# Side-chain substitutions in a minibinder against a nuclear transport factor 2 family protein

The target is a nuclear transport factor 2 family protein from Asticcacaulis.

Target sequence: MSGETELVRRYLRLYRERDRETCAGLLTERFTFTSPNDDHIDKAAYFERCWPPGDTVKRFEVTHIAVTGTVVFVRYLAKWPDQPAFHNVERFSIYNDRIAAIQVYFGAAA

Starting binder sequence: SAEPLKPEDIEKLIEAMKEVIGEKFRNGEEYSVEEIFDAALKKAGIPKEKLEAYIEKYGQEAAEQIFAQALQEEAEKEQ

Here is the predicted structure of the unmutated complex.
């Protein structure tokens, strides 16, 4: 398991545990987040718009990890209360042992 | 000198990638994106030079989009 993969798994675990402060520390200062709805938003905007409210995650399971250089792709299954389970694919760019960017590709319903 | 992947090449490559991803998933281990591309190109009968030309013309992120789409579509089979 690569150091990049270990970092990404740690970030996702902390995200699930809702440890916002520790998650923020794993991101670079110039971190950007991109999805079909958000284009290179900064760290503050990311936590405002994309950090889920409350402690409501029912399931979170990484199903696939693939690496190329300092980029990690993850597919995971997630389940929130009162919603269908879904898969997402996310691309993590790593720089100096921190996450420099996350890109979400739209997932399909599980 | 090789021509880049065409839309029909990309469709074949995505289907081949889904098969390769499904075959390797059982181990639950980290995979190299390059290994998946190499296996998929061979399975689809597509010369690697066409992928290289595609990356040269459209950039590495365009090739990453192909991989991401295959990874997402393979998940749909597990519904």
């Amino acid at each position: 398991m690569s150091g990049e993969t270990e970092l990404v798994r740690r970030y996702l675990r902390l995200y699930r545990e809702r440890d916002r402060e520790t998650c923020a520390g794993l991101l670079t200062e110039r971190f950007t987040f991109t999805s079909p709805n958000d284009d290179h938003i900064d760290k503050a905007a990311y936590f405002e718009r994309c950090w889920p409210p409350g402690d409501t995650v029912k399931r979170f399971e990484v199903t696939h990890i693939a690496v190329t250089g300092t980029v990690v792709f993850v597919r995971y299954l997630a389940k929130w209360p009162d919603q269908p389970a879904f898969h997402n694919v996310e691309r993590f760019s790593i720089y100096n042992d921190r996450i420099a960017a996350i890109q979400v590709y739209f997932g399909a319903a599980a | 000198s090789a021509e880049p992947l065409k839309p029909e090449d990309i469709e074949k490559l995505i289907e081949a990638m889904k098969e390769v991803i499904g075959e390797k998933f059982r181990n639950g281990e980290e995979y190299s994106v390059e290994e998946i591309f190499d296996a998929a190109l061979k399975k689809a009968g597509i010369p690697k030079e066409k992928l290289e030309a595609y990356i040269e013309k459209y950039g590495q992120e365009a090739a990453e989009q192909i991989f991401a789409q295959a990874l997402q579509e393979e998940a749909e089979k597990e519904q």

However reasonable they appear, all structures and binding effects described here are computed, not measured.

1. The substitution Y31L, in a binder loop, is predicted to strengthen binding. Tyrosine forms main-chain hydrogen bonds with target I65 and V67. Leucine keeps only the V67 bond but lays its side chain against the target strand at H64, I65 and A66. This packing appears to outweigh the lost hydrogen bonds, which include those from binder E30 to target S2 and T5. The variant becomes the parent sequence.

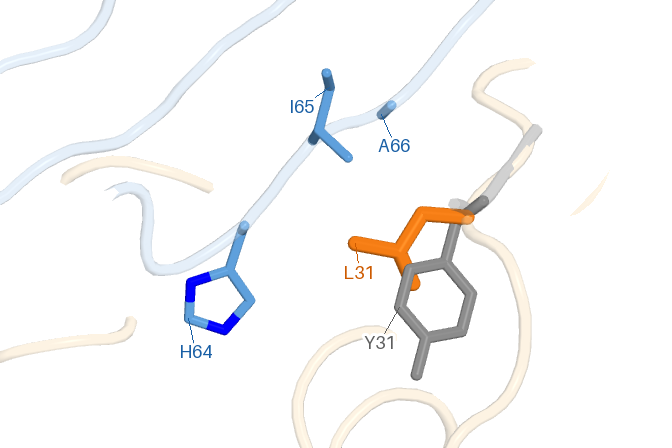
Y31L beside target H64, I65 and A66, with the old side chain in gray, the new one in orange and target residues in blue. In every panel, a dashed line is a polar contact in that particular model; some don't hold up in repeat predictions, and the text doesn't count them.

2. With L71I, in helix 4 of the binder, the modelled interface deteriorates. Both isomers touch target H64, R75 and V89, but the hydrogen bond from the binder backbone to R75 disappears, and a new one from binder E74 to target H64 does not compensate. Branching next to the backbone may suit this helical site less well. Leucine is retained.

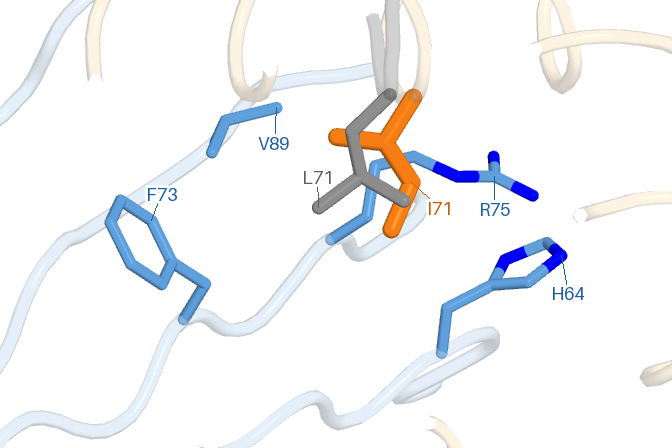
L71I among target H64, F73, R75 and V89.

3. L71R is predicted to weaken binding greatly and is discarded. No reliable placement emerges for the variant, so its contacts cannot be described. A plausible difficulty is that a long, positively charged side chain replaces a leucine nestled against target V89 and the likewise positive R75.

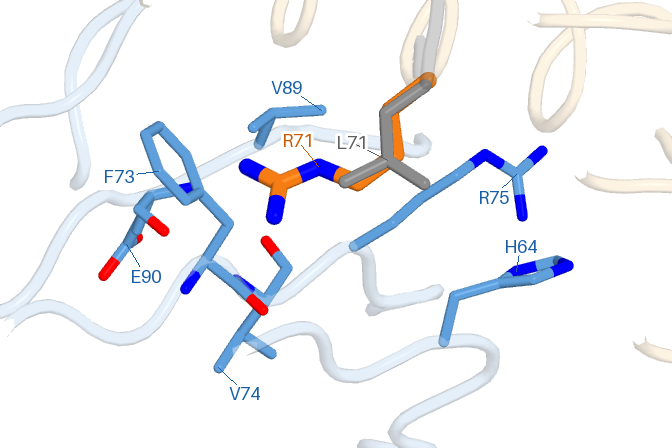
L71R superimposed on the parent's pose, with target H64, F73, R75 and V89.

4. The modelled interface deteriorates sharply with L31W. Tryptophan restores the main-chain bond to target I65 and still touches H64 and A66, but gives up leucine's packing against I65. Farther off, binder E64 and Q65 lose their packing against target R91 and Y105, which suggests that the bulky ring shifts the binder. The parent sequence keeps L31.

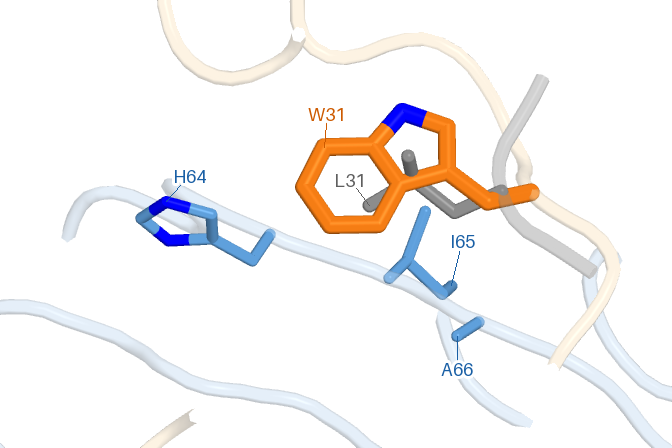
L31W next to target H64, I65 and A66.

5. Q65I, in helix 4, leaves predicted binding essentially unchanged and is not adopted. Glutamine rests against target Y105, whereas isoleucine only grazes it, and a hydrogen bond appears between binder Q79 and target H87. Either the glutamine contact contributes little or the two changes offset each other.

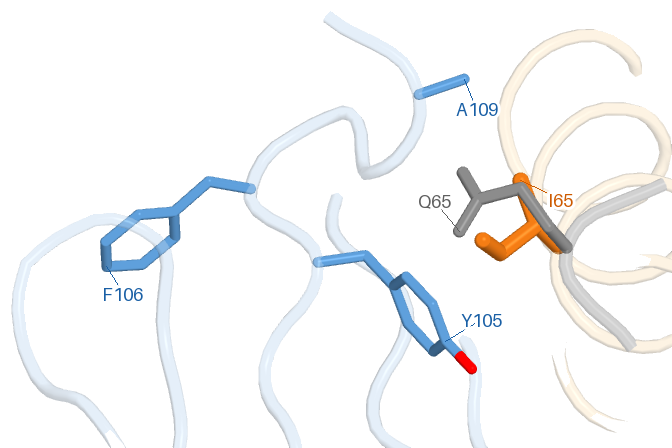
Q65I with target Y105, F106 and A109.

6. L71F is predicted to weaken binding substantially. The ring stays against target R75 and V89 and reaches A66 and F73, but the H64 contact and the backbone hydrogen bond to R75 are lost. Binder Q65 also leaves target Y105. The site probably cannot take a ring without rearrangement, and leucine stays.

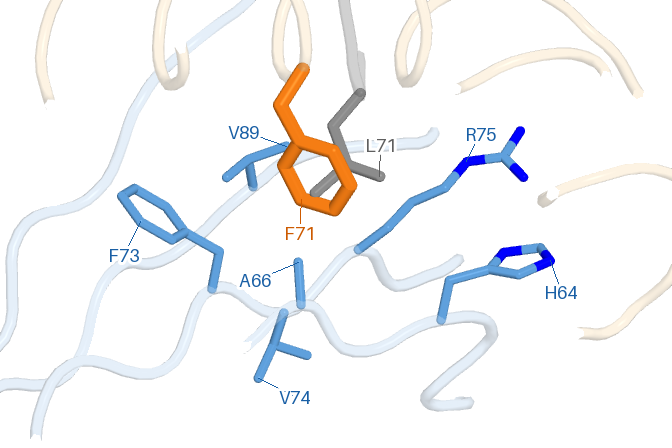
L71F amid target H64, A66, F73, R75 and V89.

7. A large deterioration of the modelled interface follows L71W, which is rejected. Tryptophan keeps all of leucine's partners and adds target I65, A66, F73 and V74, while binder L31 loses contact with target H64. Touching more residues need not mean fitting better, and here it may signal crowding.

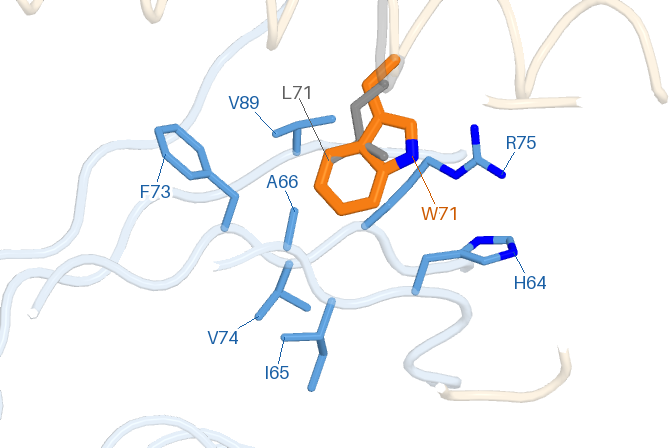
L71W with target H64, I65, A66, F73, V74, R75 and V89.

8. A68L, in helix 4, is predicted to weaken binding. Alanine lies against target Y105 and F106, and leucine trades F106 for F73. Binder Q65 loses its contact with target Y105, and binder L71 its backbone bond to target R75, as though the larger side chain props the helix away from the surface. Alanine is kept.

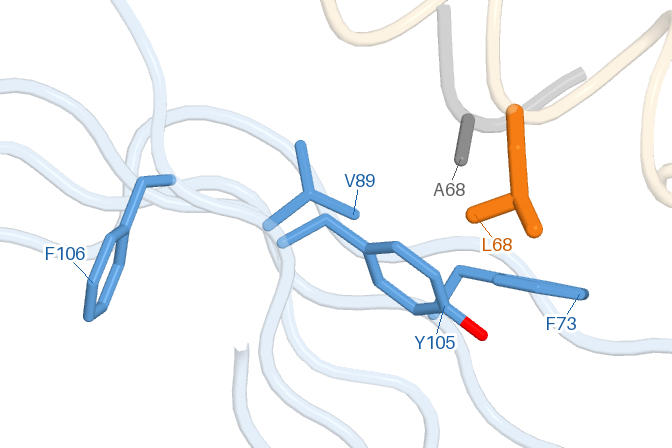
A68L near target F73, V89, Y105 and F106.

9. With V33S, in helix 2, the modelled interface deteriorates severely. Serine preserves the main-chain bond to target V67 and adds a hydrogen bond to T68, but lacks valine's contacts with target A66 and F73. The polar bond seems a poor exchange for covering these nonpolar side chains, and valine remains.

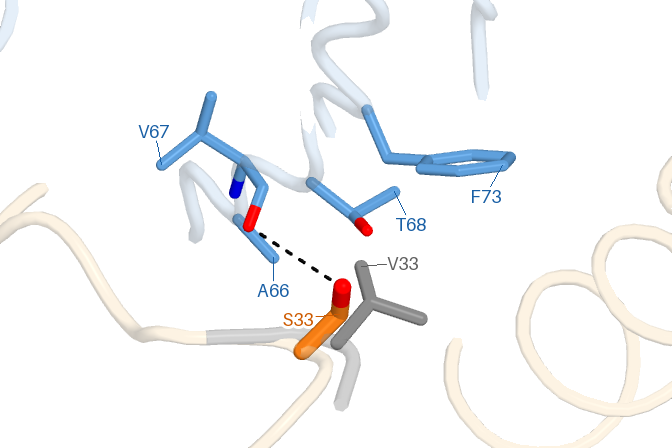
V33S beside target A66, V67, T68 and F73.

10. With F25H, in helix 1, the modelled interface improves. Histidine lies against target H64 as phenylalanine does, and also forms a hydrogen bond to the backbone of target T63. The likely advantage is that imidazole offers a flat ring together with nitrogens able to pair with an exposed peptide group. F25H joins Y31L in the parent sequence.

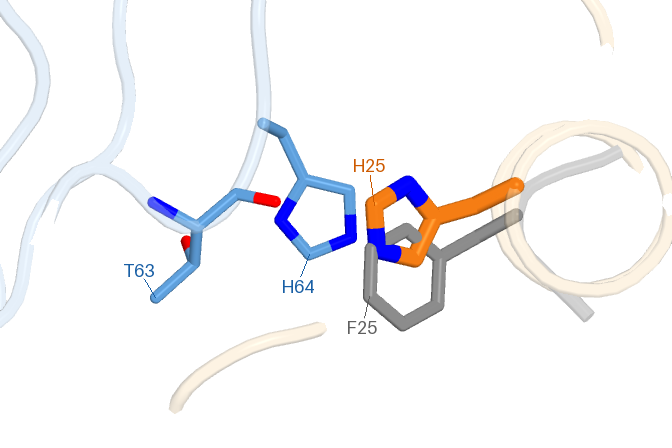
F25H with target T63 and H64.

11. The loop substitution E30D makes no appreciable difference to predicted binding. Glutamate only brushes target M1, and the shorter aspartate has no persistent contact. A change that conserves charge at the rim of the interface presumably has little to disturb. The parent sequence is unchanged.

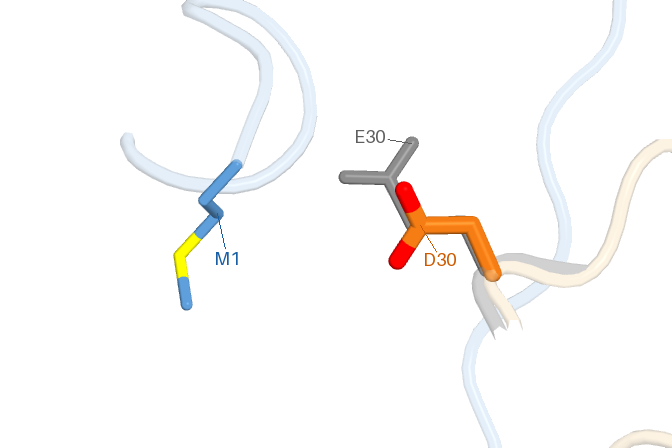
E30D and target M1.

12. L31F is predicted to weaken binding markedly and is set aside. Phenylalanine keeps leucine's contacts with target H64, I65, A66 and V67 and regains the main-chain bond to I65, while binder G28 and E30 add hydrogen bonds to the target. These contacts do not explain the loss, but all three aromatic residues examined here fare worse than leucine.

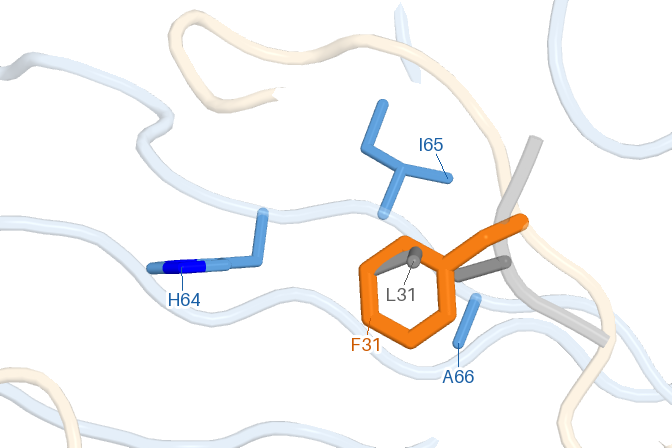
L31F alongside target H64, I65 and A66.

13. V33L causes the modelled interface to deteriorate. Leucine holds on to target V67 and T68 but, like serine, misses A66 and F73, and neighbouring binder E34 loses its packing against T68. The site appears to select for valine's compact shape as well as its nonpolar character, and V33 stays.

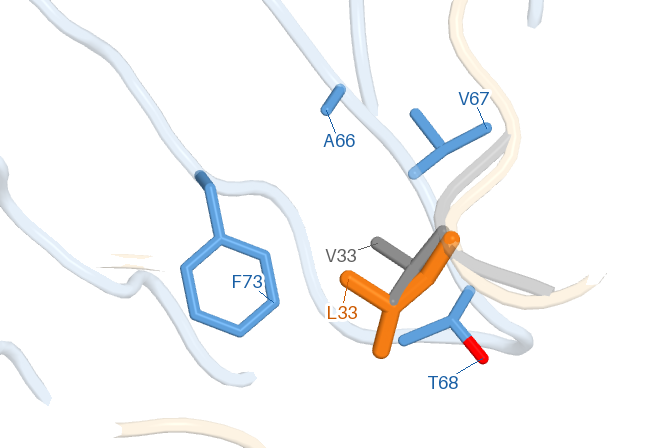
V33L near target A66, V67, T68 and F73.

14. Predicted binding holds about level with E64W, in helix 4. Glutamate touches target F73 and forms a salt bridge with R91. Tryptophan gives up the bridge but spreads across target T68, V71, F73 and R91, while binder E61 takes over the pairing with R91. These gains may balance the loss. The substitution is not carried forward.

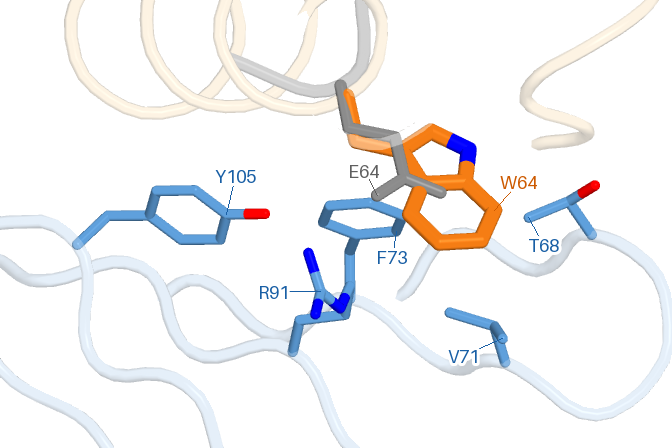
E64W with target T68, V71, F73, R91 and Y105.

15. I21W, in helix 1, is predicted to weaken binding greatly. Isoleucine scarcely reaches target H64, whereas tryptophan settles against H64 and A66. Binder L31, however, loses its packing against target H64, I65 and A66, so the indole apparently competes for a surface that is already well covered. Isoleucine is retained.

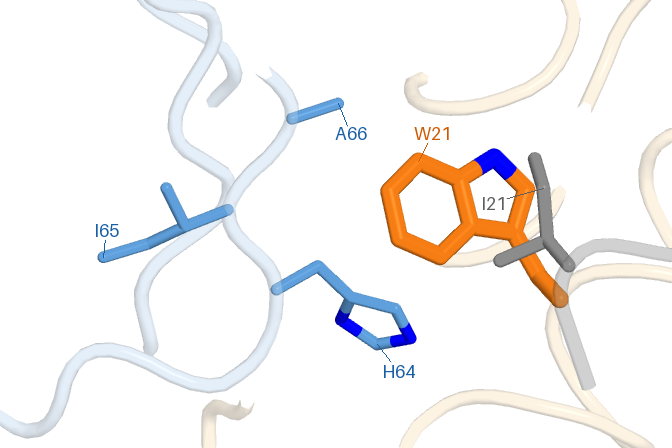
I21W beside target H64, I65 and A66.

16. The modelled interface deteriorates steeply with A68S, and the parent sequence stands. Serine touches target Y105 as alanine does, but binder Q69 and Q72 both leave target F106, with Q72 moving to target V89 and G107. A hydroxyl may be costly to bury against the aromatic ring. Taken with A68L, this points to a site for a small, nonpolar residue.

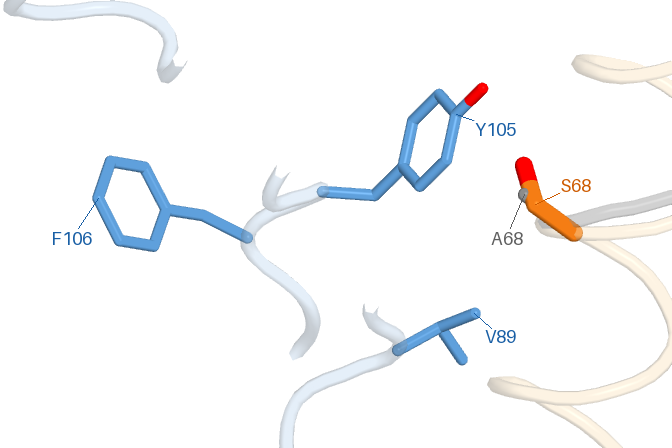
A68S among target V89, Y105 and F106.

17. Q69E, in helix 4, is predicted to weaken binding and is dropped. Both side chains lie against target F106, although binder A75 loses its packing against target R75. The contacts give no clear cause; a carboxylate may be less comfortable beside the phenyl ring than a neutral amide.

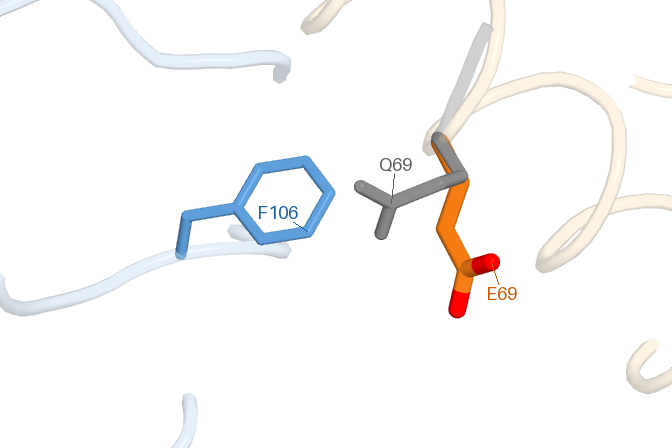
Q69E next to target F106.

18. Reversing a charge with E64K makes the modelled interface deteriorate. Lysine still touches target F73 and R91, but replaces the salt bridge with a close approach of two positive charges. Binder E61 pairs with R91 here, as it does in the tolerated E64W variant, so repulsion is a likelier cause than the missing bridge alone. Glutamate is kept.

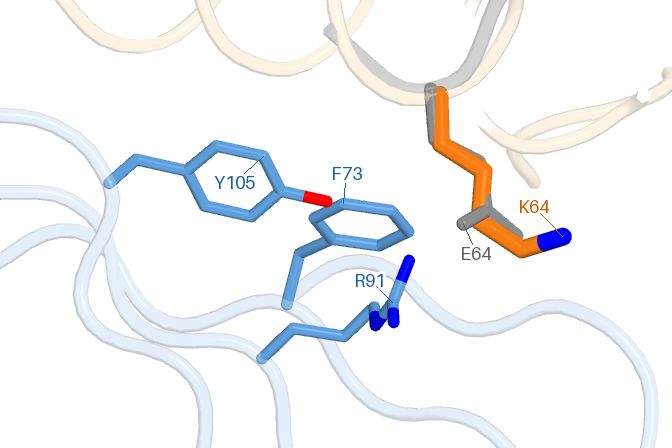
E64K with target F73, R91 and Y105.

19. I21M is predicted to weaken binding sharply and is not retained. Isoleucine's marginal contact with target H64 disappears, binder Q69 leaves target F106, and binder Q72 gains contact with target V89. Such small changes hardly account for the result. Since tryptophan also fares badly, I21 may help to hold the binder's own structure in place.

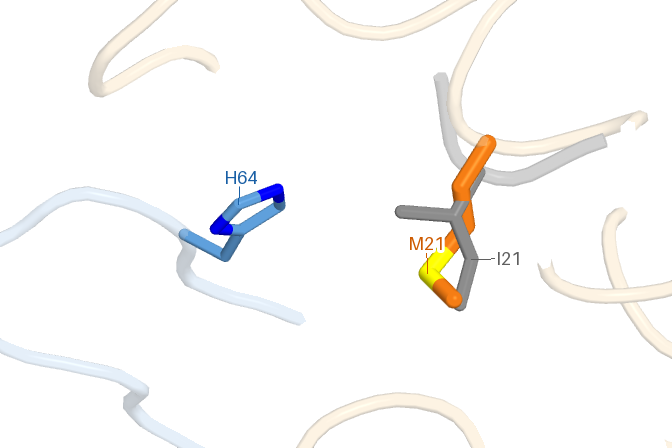
I21M and target H64.

The best design overall carries F25H+Y31L. It is predicted to bind far more strongly than the starting design, and its interface is modelled with confidence.

Final binder sequence: SAEPLKPEDIEKLIEAMKEVIGEKHRNGEELSVEEIFDAALKKAGIPKEKLEAYIEKYGQEAAEQIFAQALQEEAEKEQ

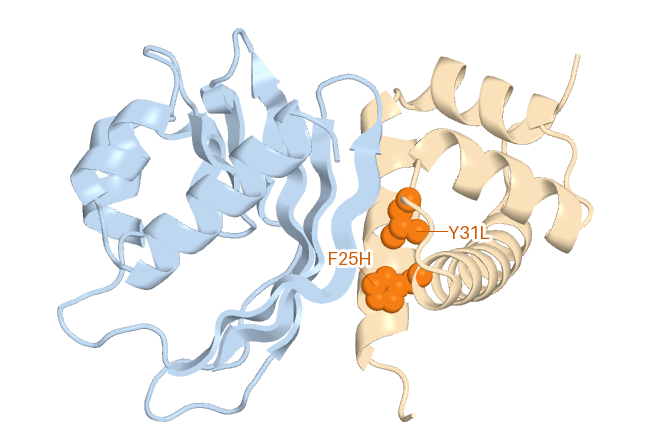
The whole final complex, with the target in pale blue, the binder in pale orange and the side chains changed by F25H+Y31L as orange spheres.

The predictions favor a binder that follows the target strand from T63 to T68 with closely fitting side chains. On the binder, this means a hydrogen-bonding ring at position 25, leucine in preference to an aromatic residue at 31, and valine at 33 to cover target A66 and F73. The backbones of binder L31 and V33 pair with target V67, and binder E34 forms a hydrogen bond to target T68.

In binder helix 4, F67 also covers target A66 and F73. The predictions favor small, nonpolar A68 against target Y105, neutral Q69 against target F106, and L71 among target H64, R75 and V89. Binder position 64 accepts glutamate or tryptophan beside target R91, and positions 30 and 65 each tolerate the one substitution tried. The changes to avoid in the binder are aromatic bulk at 31 or 71, isoleucine at 71, positive charge at 64 or 71, negative charge at 69, polar or larger residues at 33 and 68, and replacement of I21 by tryptophan or methionine.